Designing a minibinder for a PadR family regulator

A tryptophan, set in a helix among tyrosines and positively charged side chains, marks the site on this target, a PadR family transcriptional regulator from unclassified Theionarchaea. The binder is a helical protein of 71 residues. Every structure and outcome here is a computer prediction, and none has been measured.

Target sequence: MRNEETGGDPKFEKNLISGIISLILLAITEKSKEPLYGYRIWKEMEARENGKVSLKQGTIYPVLRTLQKEGLLESEIRASESGPARKYYWITAKGKGTLKIWKESWYNTRDFVESILGGETHE

Starting binder sequence: RPLTEEEQDAVDELALRVYFSPKGESFRRAARRRGLTDEEIQGELAARAEEFVREGYEVEELEEFAERYLQ

The binder's first helix runs from the target's I77 and K87, past Y61, to W42. Its third helix faces the target's Y37, Y39, R40 and P84. All mutations are in the binder, and each variant is made from, and compared with, the best design so far.

1. What happens with D12S and D38G? Computed binding goes down sharply. Binder D12 originally rests against target Y61 and hydrogen-bonds with it and with the K87 backbone, while binder D38 only grazes target Y39. The variant has no reliable placement on the target. Serine's shorter reach and missing charge may be responsible, though glycine could also loosen the third helix.

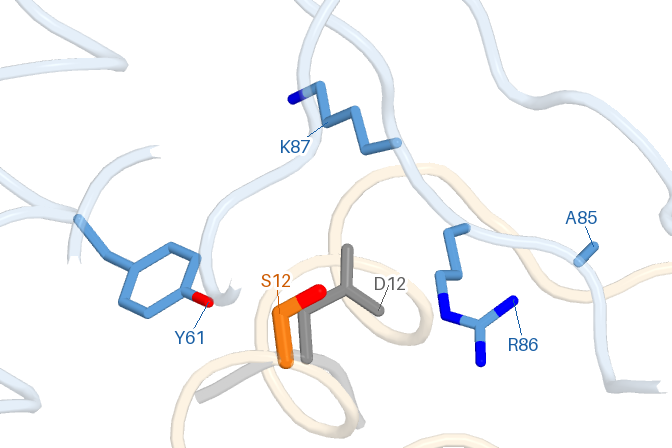
D12S, overlaid on the earlier pose near target Y61, R86 and K87, with the old side chain gray, the new one orange and target residues blue. These views use one predicted model apiece and draw its polar contacts as dashes; the text follows the consensus of the predictions, so the two can differ.

2. How do E5Y and Q8E fare? The pair is expected to reduce affinity greatly, and the docking becomes uncertain. Tyrosine cannot keep the salt bridge from binder E5 to target K87. Glutamate puts a charge where binder Q8 lies against target I77 and R86 and hydrogen-bonds to the A85 backbone. Either change could be costly.

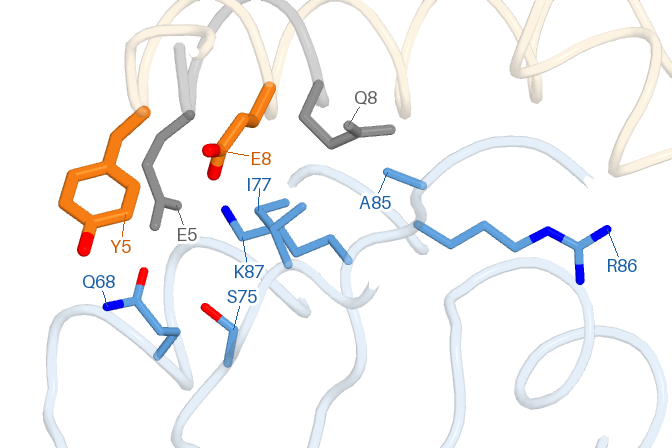
E5Y and Q8E near target I77, A85, R86 and K87.

3. What follows from F20V with E39R? Predicted binding is severely reduced, with no dependable pose. Valine is probably too short to cover target W42 and Q57 as binder F20 does. Binder E39 hydrogen-bonds to target Y37 and pairs with R40, so arginine there would replace an attraction with a likely repulsion.

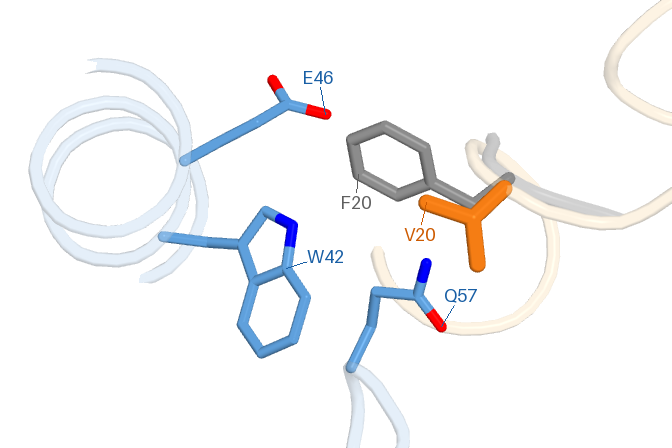
F20V, overlaid on the earlier pose near target W42, E46 and Q57.

4. What do Q8D and A47Q do? The variant ranks far lower and cannot be placed with confidence. Binder A47 hardly reaches target P84, whereas Q8 sits against target I77. A second acid at position 8 suggests that charge suits this greasy neighbor poorly, but neither acid is tested alone.

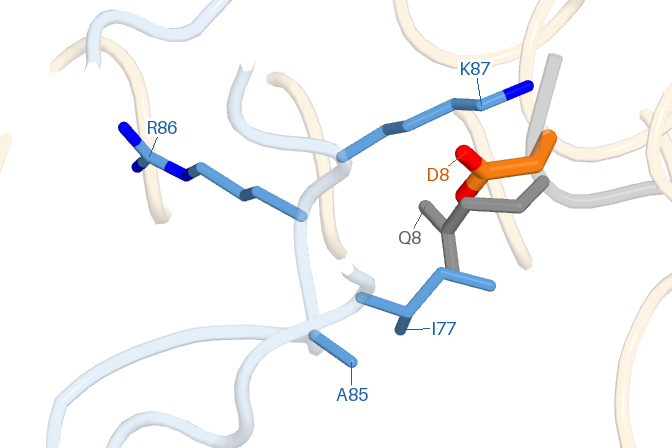
Q8D near target I77, A85, R86 and K87.

5. How does the design respond to D9W and E39Y? They are predicted to diminish binding drastically, leaving the pose unresolved. Binder D9 forms salt bridges with target R65 and K87, and binder E39 forms one with target R40. Bulky, neutral rings can replace none of these, which plausibly explains the loss.

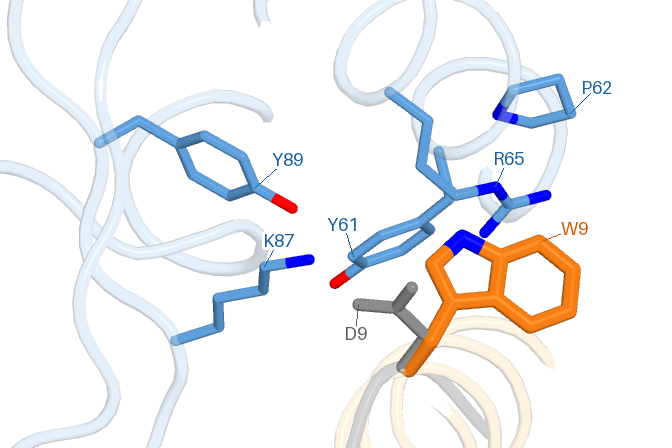
D9W, overlaid on the earlier pose near target Y61, R65, K87 and Y89.

6. What comes of E13G and R17E? Computed binding falls steeply, and no trustworthy complex emerges. Binder E13 leans on target Y61, while binder R17 just brushes target G58. Glycine removes that packing and may destabilize the first helix, although the charge reversal at 17 could contribute too.

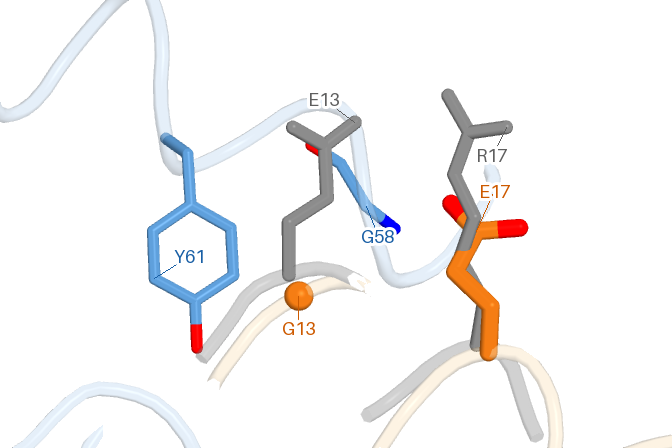
E13G and R17E, overlaid on the earlier pose near target G58 and Y61.

7. What is the effect of Q8L and E13Q? Predicted binding is essentially unchanged, so neither is kept. Binder L8 still meets target I77 but gives up the contacts with R86 and A85, and binder Q13 lies against target Y61 and G58. Nearby, binder D9 gains a hydrogen bond to target Y89, and binder D12 trades its bond to the target's K87 backbone for bonds to the G38 backbone and Y61. Position 8 apparently can do without a polar group, and position 13 without a charge.

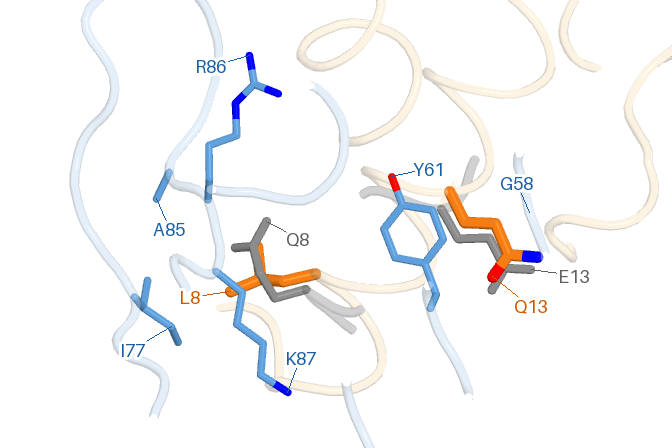
Q8L and E13Q near target G58, Y61, I77 and R86.

8. Where do F20Y and Q42H leave the design? They are expected to enhance affinity, and both are carried forward. Binder Y20 keeps the ring against target W42 and Q57, and now also touches E46 and hydrogen-bonds to it. Binder H42 stays against target Y39 but lacks the glutamine's hydrogen bond to R86. The added hydroxyl is an appealing explanation, though the two mutations are not separated.

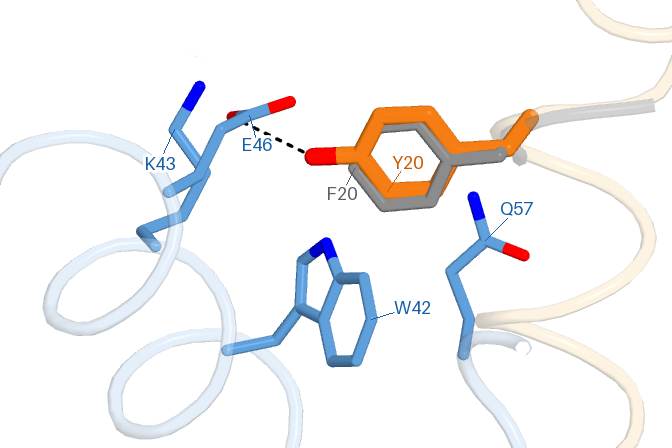
F20Y near target W42, K43, E46 and Q57.

9. What about D12R with R17Q? This variant ranks much lower, with no convincing pose. Arginine replaces the small acid at binder position 12, beside target Y61, with a long positive side chain close to target R86 and K87. Crowding and repulsion seem likelier causes than the loss of binder R17's faint contact with target G58.

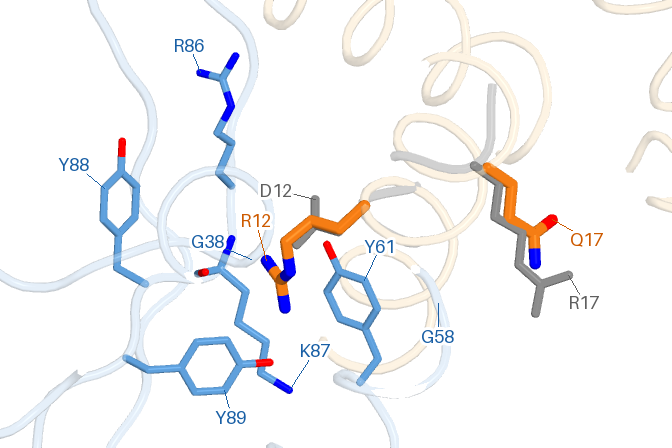
D12R and R17Q, overlaid on the earlier pose near target G58, Y61, R86 and K87.

10. How do E13L and E39V perform? Predicted binding drops a long way, and the binder's position is uncertain. Binder E13 lies against target G58 and Y61, and binder E39 hydrogen-bonds to target Y37, which valine's side chain cannot do. Every replacement of E39 so far accompanies a large loss, but always alongside another mutation.

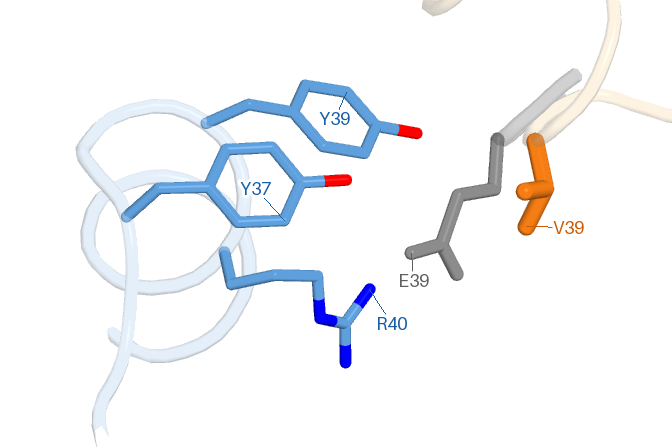
E39V, overlaid on the earlier pose near target Y37, Y39 and R40.

11. What do E5D and Q8A bring? Computed binding goes up, and this becomes the best design so far. Binder D5 keeps the salt bridge to target K87 and now also nestles against it. Binder A8 touches target I77 and K87, giving up R86 and A85. Binder D9 gains a hydrogen bond to target Y89. Binder D12 shifts toward target G38 and the Y39 backbone, losing its backbone-mediated bonds with Y61 and K87, while binder Y19 leaves target Y39. The two shorter side chains may let the helix settle more snugly.

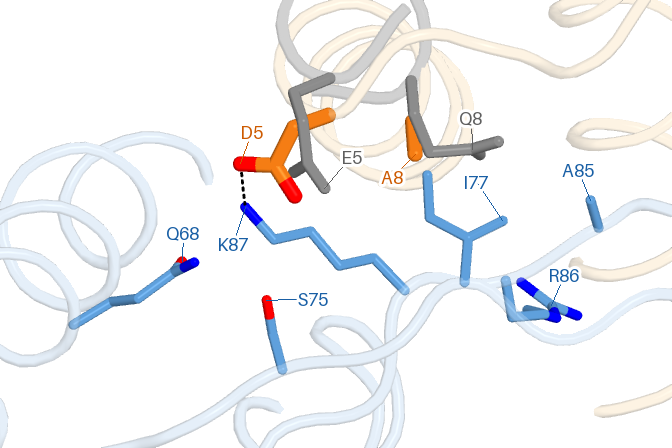
E5D and Q8A near target I77, A85, R86 and K87.

12. What results from D38Q and Y57G? The pair is predicted to boost binding, and both mutations are kept. Binder D38 hardly meets target Y39, but the longer glutamine reaches target K43 and hydrogen-bonds to it. Binder position 57, in a loop, has no lasting contact before or after. The new bond is the visible gain, though an indirect effect of the glycine remains possible.

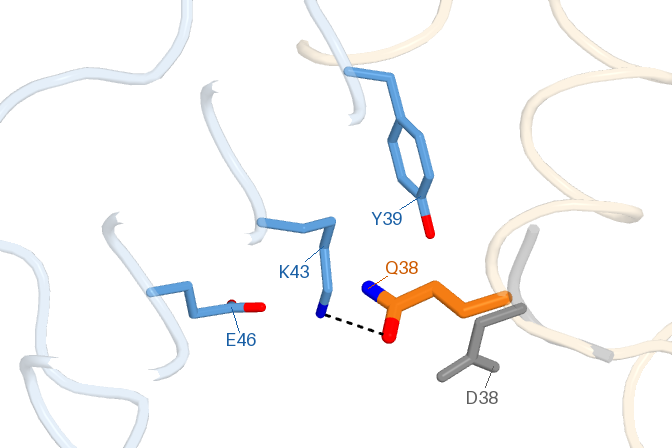
D38Q near target Y39, K43 and E46.

13. How do L14I and E51R affect things? The variant ranks about level and is set aside. Neither binder position touches the target consistently, before or after. The salt bridge from binder E39 to target R40 disappears without evident cost, so that pairing alone may not explain the earlier losses involving E39.

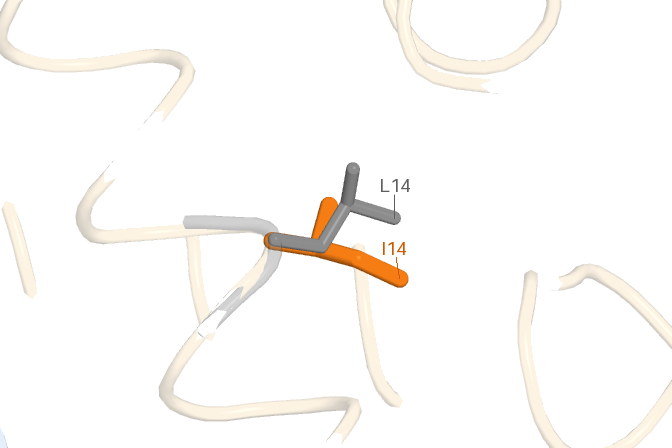
L14I, with no target residue close enough to draw.

14. What happens with E13R and A46E? Predicted binding is heavily reduced, and no reliable pose is found. Binder A46 sits against target P84, where a larger, charged glutamate may not fit. Arginine also reverses the charge of binder E13, beside target G58 and Y61. This variant cannot tell the two effects apart.

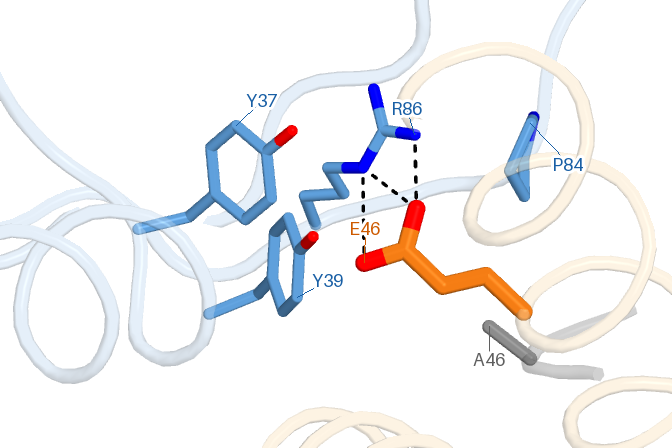
A46E near target Y37, Y39, P84 and R86.

15. What does L14I do when paired with E40Q? Computed binding holds roughly steady, and neither mutation is adopted. Both binder positions stay clear of the target, so reshaping one hydrophobic side chain and neutralizing one acid probably leaves the interface alone.

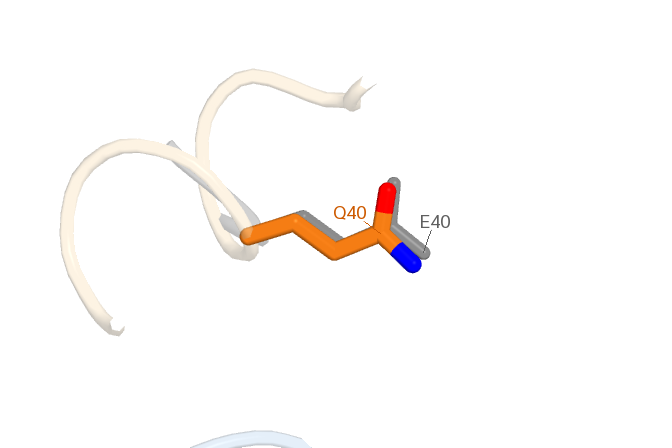
E40Q, with no target residue close enough to draw.

16. How does E40Q fare with R28K? Predicted binding barely moves, and the best design so far stands. Binder position 28, in the second helix, keeps its positive charge, and neither it nor position 40 makes a steady contact with the target.

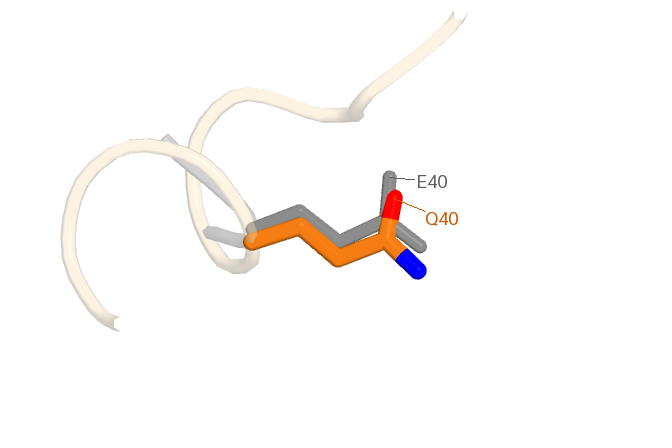
E40Q, with no target residue within drawing range.

17. What follows from D12L and Q38E? They are expected to reduce affinity sharply, and the pose is no longer dependable. Binder D12 by now touches target G38 and Y61, hydrogen-bonds to Y61 and the Y39 backbone, and forms a salt bridge with R86. Leucine is similar in shape but cannot supply those polar side-chain bonds. Binder E38 could in principle still pair with target K43, making D12L the stronger suspect.

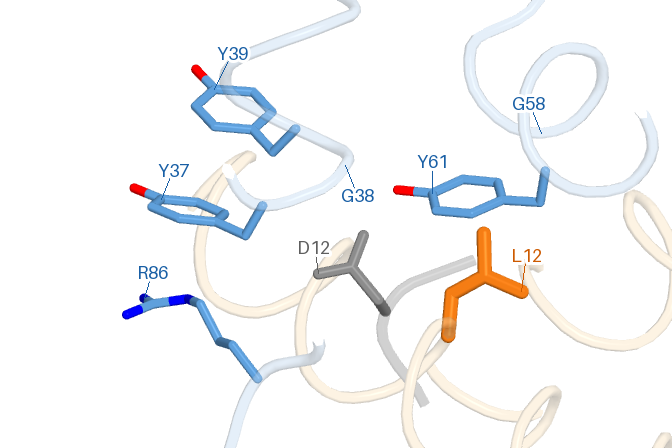
D12L near target G38, Y39, Y61 and R86.

18. What comes of T4W and D12F? The variant ranks far lower, without a credible placement. Binder T4, in a loop, only skims target I77. Phenylalanine at binder position 12 would push a nonpolar ring into the hydrogen-bond network around target Y39, Y61 and R86. The tryptophan may contribute, but the result fits the other replacements of D12.

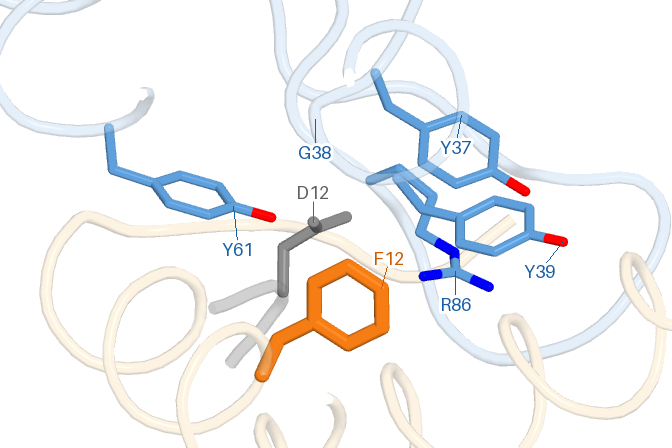
D12F, overlaid on the earlier pose near target G38, Y39, Y61 and R86.

19. What do E13R and E50G do together? Computed binding goes down, so neither is kept. Binder R13 still lies against target G58 and Y61, but its positive charge is close to target R65, which suggests repulsion. Binder G50 loses a marginal contact with target P84, binder D12 leaves target G38, and binder E39 loses its bridge to target R40. The drop is milder than with E13R and A46E, hinting that A46E adds a cost of its own.

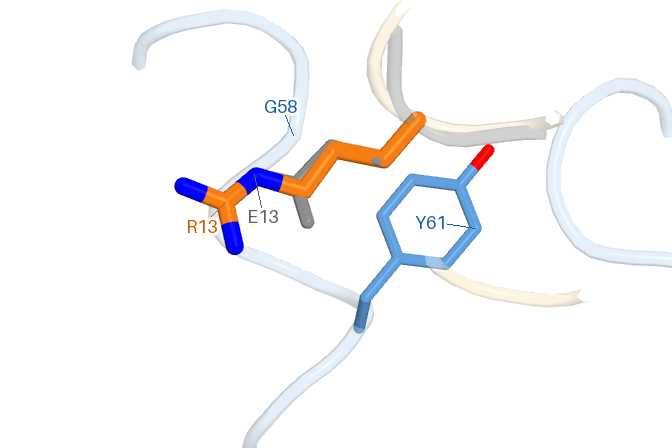
E13R near target G58 and Y61.

The best design overall is variant 12, which carries E5D, Q8A, F20Y, D38Q, Q42H and Y57G. Its predicted binding is greatly improved over the start, and its modelled interface is confident.

Final binder sequence: RPLTDEEADAVDELALRVYYSPKGESFRRAARRRGLTQEEIHGELAARAEEFVREGGEVEELEEFAERYLQ

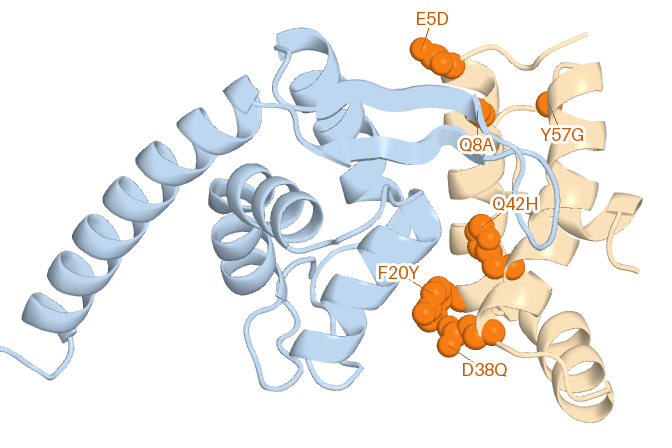
The final complex, with the target pale blue, the binder pale orange and side chains that differ from the start shown as orange spheres.

The predictions favor a first helix that offers short acids to the target's basic patch: binder D5 beside K87, D9 between R65 and K87, and D12 bonded to Y39, Y61 and R86. They favor a small, uncharged residue at binder position 8 against target I77, and glutamate or glutamine at 13 against target Y61. Binder L16, never varied, lies against target W42, Q57 and Y61, and a tyrosine at 20 covers target W42 while bonding to E46.

On the third helix, the favored binder residues are Q38 reaching target K43, E39 meeting target Y37 and R40, and a small A46 against target P84. Binder H42 rests on target Y39 and, in the final model, also hydrogen-bonds to R86.

The predictions argue against replacing binder D9, D12 or E39, and against an acid at 8, arginine at 13, valine at 20 or glutamate at 46. Because mutations come in pairs, each warning is an inference, best supported for D12, where serine, arginine, leucine and phenylalanine all accompany large losses in computed binding.